# Reading a nanobody's interface with ORF67

A tyrosine on a helix of the target, ORF67, is the landmark of this site: both the nanobody's framework and its CDR2 lean against it. The site also takes in several strands and the methionine that ends the target sequence.

Target: MGDFIYYDNEPNIGINVYFVWGHRFFKNWPELEQYLAIHYGADPYQLVEITNENYNELLLKGVFHAM

Starting nanobody: ELQLVESGGGLVQAGGSLTVSCAASGSISGIGIMGWSRQAPGKERELVAEIYRSGKAFYADTVKGRFTISRDNAKNTLYLQMNSLKPEDTAMYYCAATRVDPDTKIVDNYWGQGTQVTVSG

The two are predicted to dock like this:
């Protein structure tokens, strides 16, 4: 299955992504895809969108690195 | 470099309303997400609400329906409107903001010094 990588896409602004090693921001999808290729290579991962429905669960799990 | 200064705290009766504000200054380029956290005596700091540059907001379950976060991106000012206040809302309220390093993509968090909100009754 691979790592879960949580993100929030702000259209025309960029993408907030929460990795185990910290919060990163990408201005577009190609930039994020390039970053993922460098850090994961062929290793599996799964992108999961942050929503109103899962936000509080993710908060309790520590996904946001103590914002 | 990035400075966050809260204001508007005070004493309010249960059931009342209060707005706290946060002004960002200094190294304001690259501010992303802004938010409010709170800490009551003897408790851990907890997230209250956050708001993205787009205006999308998320709330902790404990304040949903009672609190509203908003931001003025032109003034780099963050607001928290608190309604239906309860004694349990008594805490030091801290403004928070993220800043992005465009070269490394790293996002760091910054905190203000806090403003006290006390709800009596």

All structures here are computed, and each effect on binding is a judgment drawn from a prediction model's rating of the interface, not a measurement. Numbering runs sequentially along each chain, without an antibody scheme. Mutations are always in the binder, and each round is built on and compared with the running best.

## CDR3 and the helix-facing side of CDR2

Round 1 tries T104D/K105G/I106R in CDR3. Originally, T104 grazes target R24 and I106 rests on it, while K105 lies along target R24 and F26, forms a salt bridge with E31 and pairs its backbone with F25. The combination is predicted to be advantageous and becomes the running best.

D104 gains a backbone-mediated hydrogen bond to target R24, which R106 only brushes. G105 keeps the F25 pairing, which needs no side chain. The salt bridge disappears, as does binder V107's backbone bond to target H23, so neither seems essential.

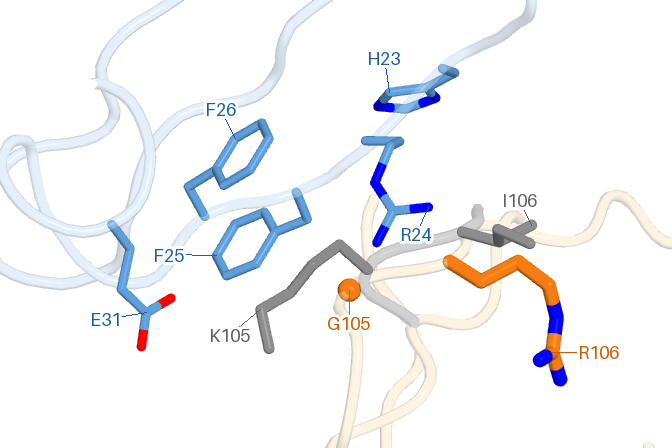
K105G/I106R beside target H23, R24, F25, F26 and E31, with old side chains gray, new ones orange and target residues blue. Each close-up shows one of several predicted models, with close polar atoms joined by dashes; the text follows the consensus of the predictions, so the two can differ.

Round 2 makes R53K/F58I. R53 touches target I13 and has a backbone hydrogen bond to E10, and F58 spreads across target I50, T51, N52 and the landmark Y55. The pair is computed to be strongly unfavorable and is dropped. No reliable pose emerges, though branched isoleucine may be a poor substitute for a broad ring.

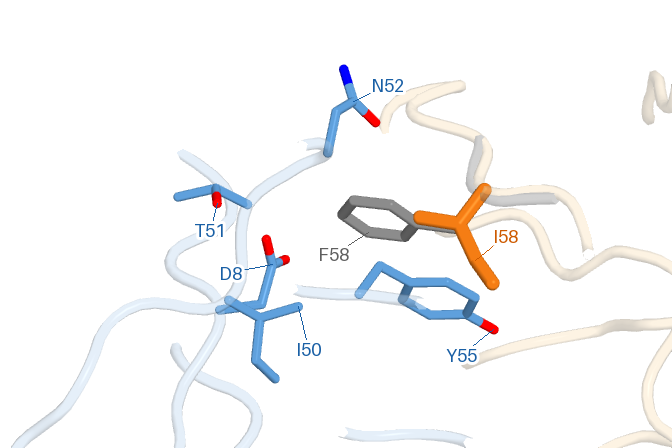
F58I laid onto the earlier pose, near target I50, T51, N52 and Y55.

Round 3 tests R106I, replacing the arginine that skims target R24. It is predicted to be tolerated, with no gain, so arginine stays. Isoleucine sits more fully against R24, but binder D104 loses its bond there, and the two effects may cancel.

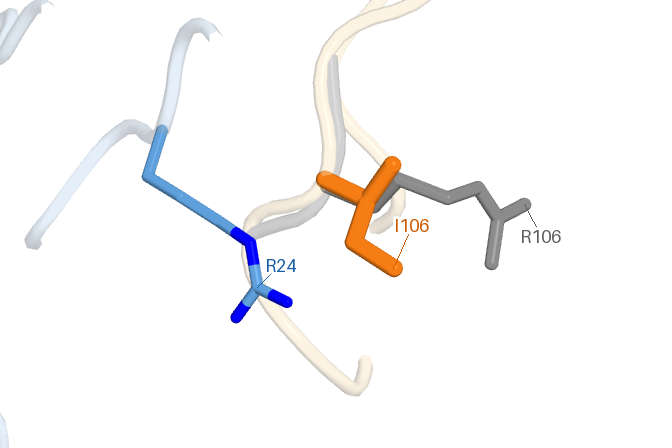
R106I next to target R24.

Round 4 combines F58A/D104T, changing the ring on target I50, T51, N52 and Y55 and the residue bonded to target R24. The prediction is severely damaging, and neither mutation is kept. The variant cannot be placed with confidence. Removing the ring is a plausible cause, but is not isolated here.

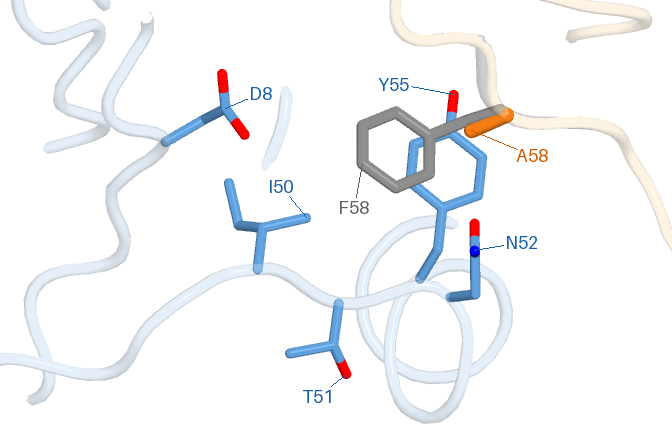
F58A superimposed on the earlier pose, with target I50, T51, N52 and Y55.

## Around target Y55 and the H23 strand

Round 5 introduces E50L/V107A. E50 touches and hydrogen-bonds to target Y55, and V107 contacts target H23 and R24. This variant is computed to be favorable and takes over as the running best.

L50 gives up the hydrogen bond but reaches target F64 and M67 as well as Y55. A107 touches target H23 and pairs with its backbone. Binder I33 also gains H23, and both I33 and T98 gain M67. Leucine probably suits this greasy patch better than a carboxylate, which is costly to bury, although the two mutations are not separated here.

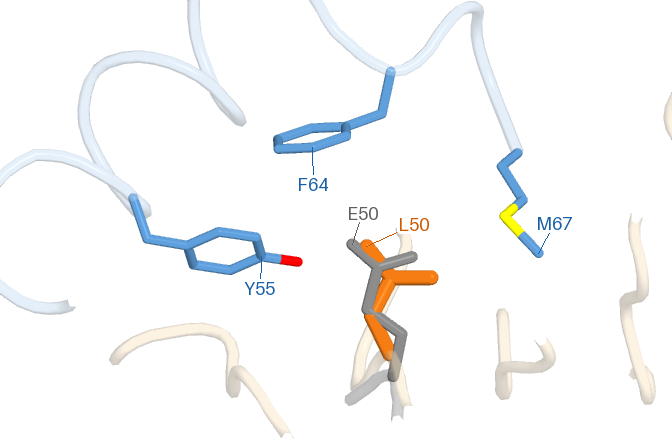
E50L among target Y55, F64 and M67.

Round 6 applies F58A/A107V to the ring spanning target I50, T51, N52 and Y55 and the alanine paired with target H23. The result is computed to be unfavorable and is set aside. A58 reaches only Y55. V107 loses the backbone bond but touches H23, R24 and F25. The shrunken contact at position 58 is the likelier cost.

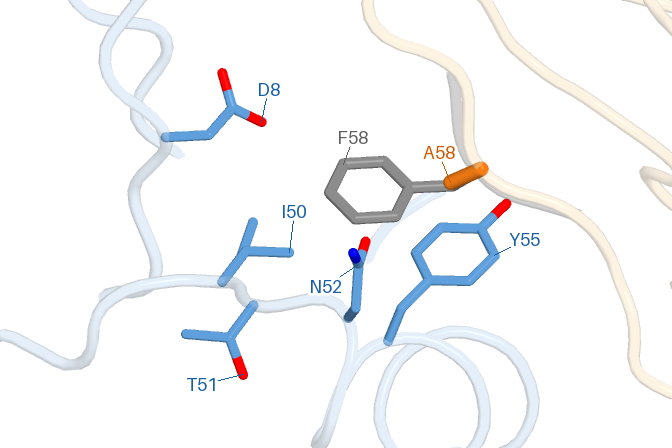
F58A facing target I50, T51, N52 and Y55.

Round 7 is K56R/F58H/R106I. K56 forms a salt bridge with target D8, F58 covers the Y55 patch, and R106 lightly meets target H23 and R24. Together they are predicted to be very damaging, leaving the running best unchanged. With no trustworthy pose, blame is uncertain, though histidine is smaller and more polar than the ring it replaces.

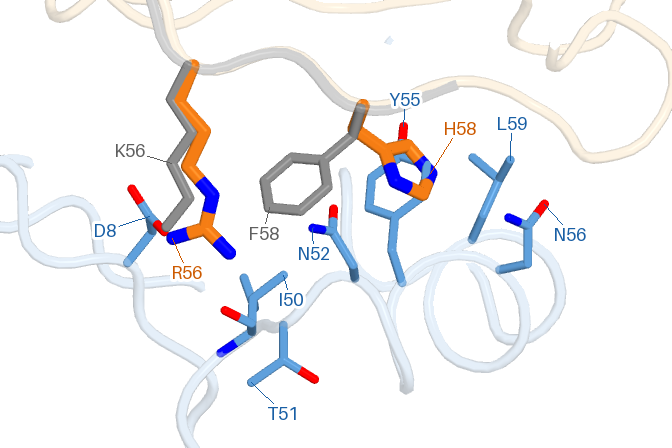
K56R/F58H overlaid on the earlier pose, near target D8, I50, N52 and Y55.

Round 8 tries F58M/Y59F, altering that same ring and its neighbor, which has a backbone hydrogen bond to target N56. The pair is computed to be unfavorable and goes no further. M58 retains target I50, T51 and Y55 but misses N52, and F59 loses the N56 bond. Binder S54 also loses its backbone bond to target E10, suggesting that CDR2 shifts.

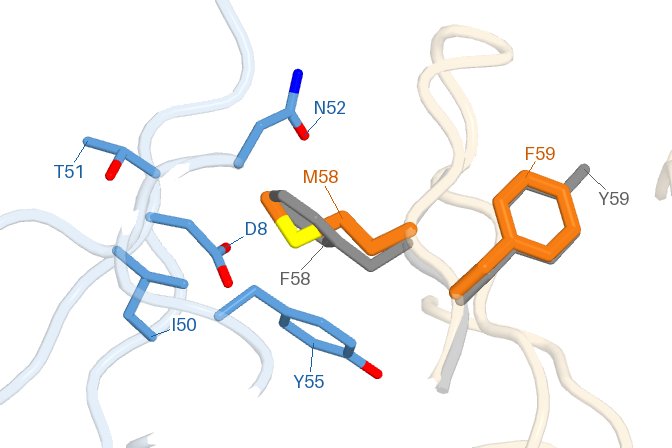
F58M/Y59F alongside target I50, T51, N52 and Y55.

Round 9 makes R106L, where arginine only grazes target H23 and R24. Leucine is predicted to be damaging and is not kept. It settles against R24 much as the tolerated isoleucine does, so the contacts do not explain the difference.

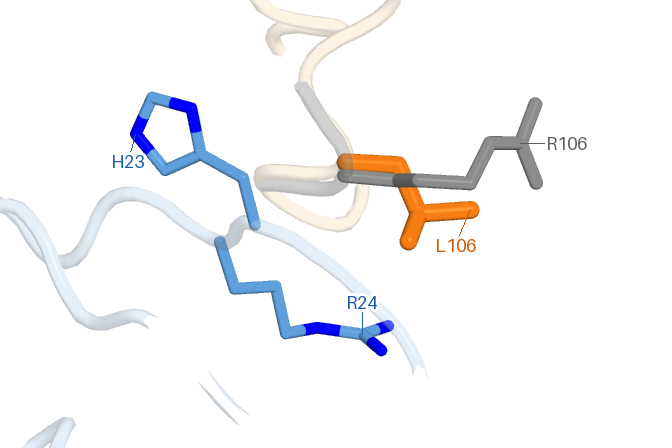
R106L beside target H23 and R24.

## The N16 strand and its surroundings

Round 10 brings in G32N/Y52F. G32 has no stable contact, while Y52 lies over target D8, E10 and N16 and hydrogen-bonds to Y18. The pair is predicted to be advantageous, and both mutations carry forward.

N32 adds a hydrogen bond to target N16. F52 keeps the ring contacts and, lacking a hydroxyl, loses the Y18 bond. The gain could come from the new polar link, from no longer burying that hydroxyl, or from both.

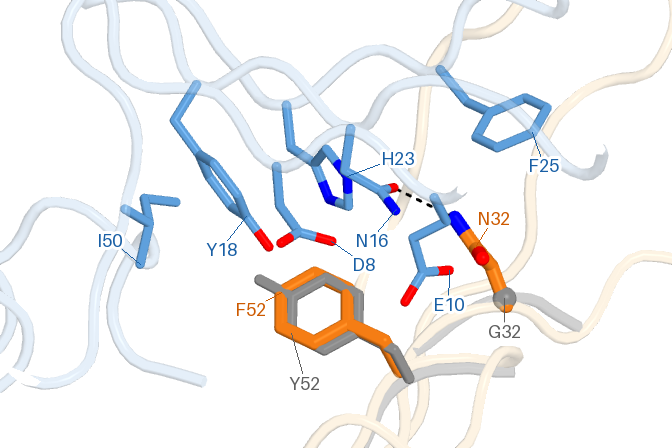
G32N/Y52F with target D8, E10, N16 and Y18.

Round 11 repeats R106I in this background, with arginine still at the fringe of target H23 and R24. The swap is computed to be neutral, so R106 remains. Isoleucine leans on R24, while binder T98 loses target M67. Extra packing at position 106 seems to buy little.

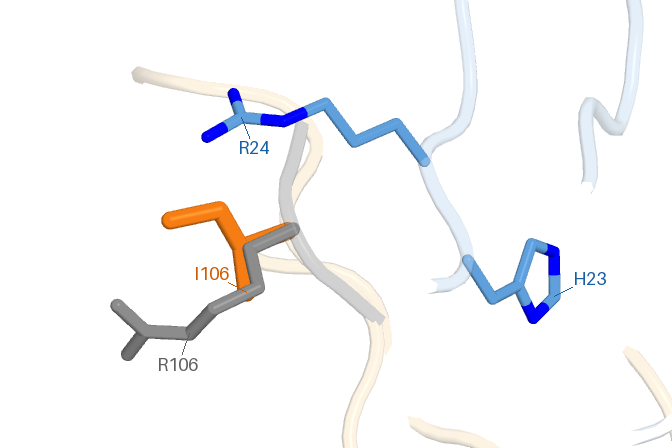
R106I near target H23 and R24.

Round 12 tests F58V alone, replacing the ring over target I50, T51, N52 and Y55. It is predicted to be damaging, and phenylalanine stays. Valine holds N52 and Y55 but not I50 or T51, and binder Y59 loses its bond to target N56. This single mutation suggests that the ring's reach matters and helps seat its neighbors.

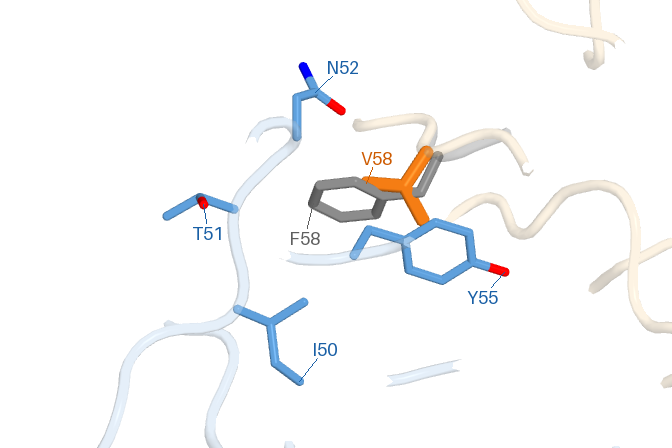
F58V against target I50, T51, N52 and Y55.

Round 13 tests A107V alone, where alanine touches target H23 and pairs with its backbone. Valine is computed to be favorable and joins the running best.

The backbone bond goes, but V107 touches both H23 and R24. Binder L47, N109 and W111 gain target F64, A66 and M67 respectively, although binder I33 and A96 lose M67. Better packing may outweigh the lost bond. In hindsight, this points to E50L as the benefit in round 5 and F58A as the cost in round 6, though the backgrounds differ.

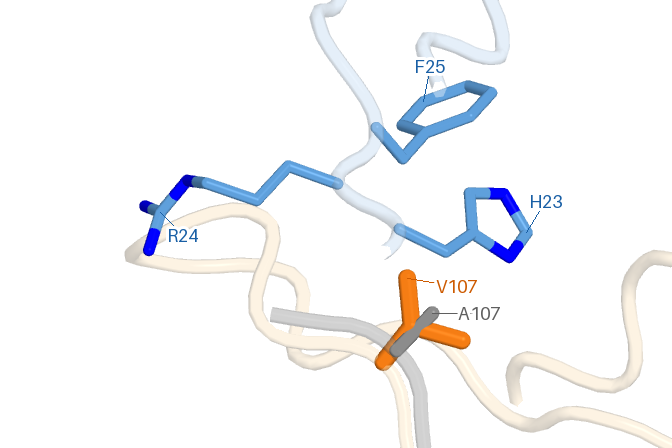
A107V by target H23, R24 and F25.

## CDR1, CDR2 and the target's tail

Round 14 combines I33N/L50F. I33 rests on target N16 and H23, and L50 sits among target Y55, F64 and M67. The variant is predicted to be heavily damaging and is discarded. N33 trades its packing for a hydrogen bond to target Y18, F50 keeps only M67, and binder S37 loses its bond to the M67 backbone. The ring may be too bulky, the asparagine too polar, or both.

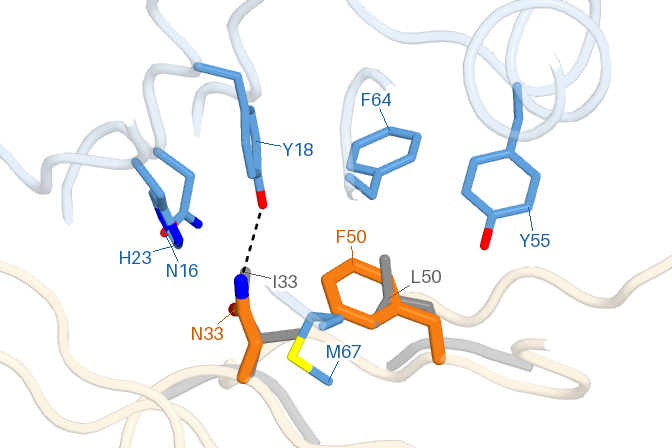
I33N/L50F with target N16, Y18, H23, Y55, F64 and M67.

Round 15 makes F52Y/F58L, changing the ring on target D8, E10 and N16 and the ring on the Y55 patch. Computed to be strongly unfavorable, the pair is left behind. Y52 hydrogen-bonds to D8 but leaves N16, and L58 misses target I50 and T51. That echoes valine's shortfall, although either mutation could contribute.

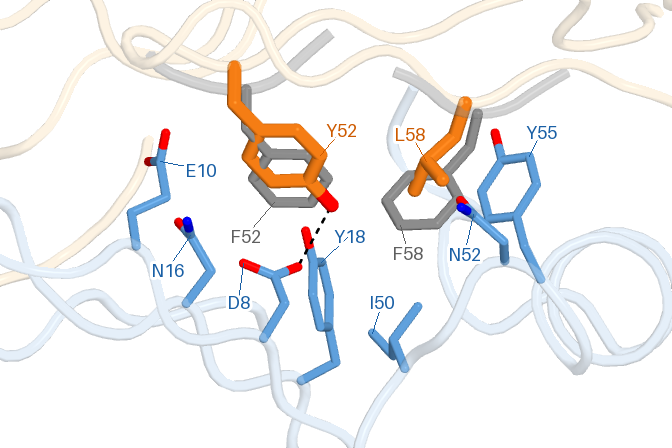
F52Y/F58L near target D8, E10, N16, I50, N52 and Y55.

Round 16 isolates R53K, at the arginine that touches target I13 and has a backbone bond to E10. Lysine is predicted to be tolerated but no better, so arginine stays. K53 keeps the I13 contact without the bond, suggesting that either long side chain serves. F58I thus looks like the main problem in round 2.

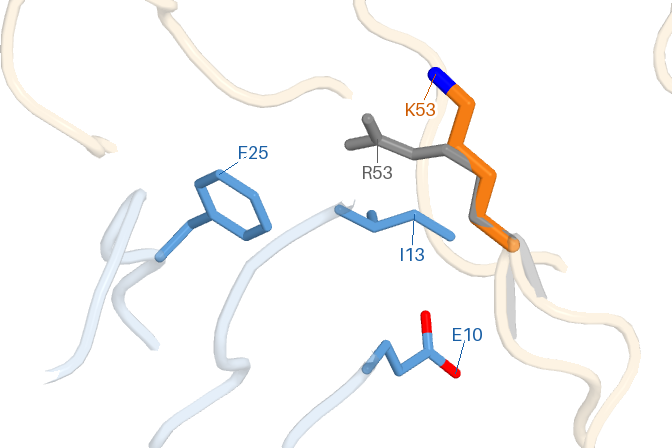
R53K beside target E10, I13 and F25.

Round 17 tries G35Q, at a glycine in faint contact with target M67. The mutation is computed to be highly unfavorable and is rejected. Q35 finds no lasting partner, binder S37 loses its M67 bond, and binder L47 loses target F64 and M67. Glycine probably leaves room that the target's tail needs.

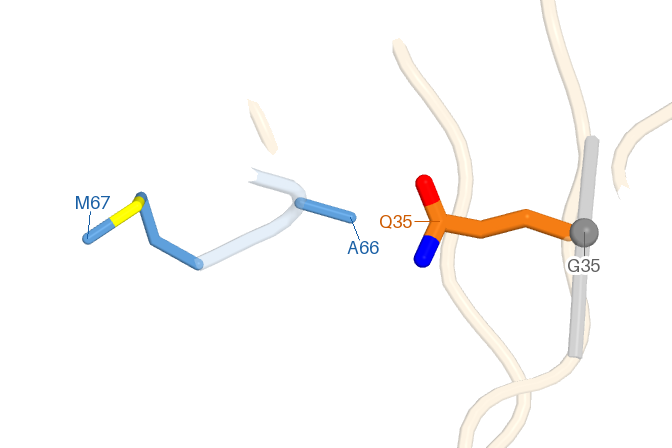
G35Q next to target A66 and M67.

## The whole interface

The overall best is the round 13 design, which differs from the start by G32N/E50L/Y52F/T104D/K105G/I106R. Its interface is confidently modelled and is predicted to be far more favorable than the starting one.

Best sequence: ELQLVESGGGLVQAGGSLTVSCAASGSISGINIMGWSRQAPGKERELVALIFRSGKAFYADTVKGRFTISRDNAKNTLYLQMNSLKPEDTAMYYCAATRVDPDDGRVDNYWGQGTQVTVSG

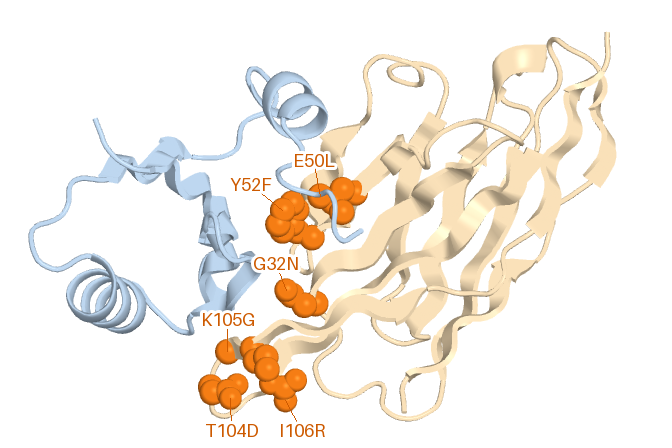
The final complex, with the target pale blue, the binder pale orange and side chains that differ from the start as orange spheres.

The predictions favor phenylalanine at binder position 58, spanning target I50, T51, N52 and Y55; every variant that replaces it fares worse. Around target Y55, F64 and M67, they favor leucine at binder position 50, flanked by hydrophobic L47 and W111, with glycine at 35 and the tail's backbone held by binder S37 and R45.

Along the strands, the preferred binder pairs N32 with F52, keeps hydrophobic I33, and offers S54 and K56 to target E10 and D8. In CDR3, valine is preferred to alanine at 107, and D104/G105 supply backbone-mediated bonds. Position 53 accepts arginine or lysine, and 106 accepts arginine or isoleucine.

The predictions argue against a smaller residue at 58, glutamine at 35, leucine at 106 and the I33N/L50F pair. They also discourage giving up well-fitted packing just to gain a hydrogen bond.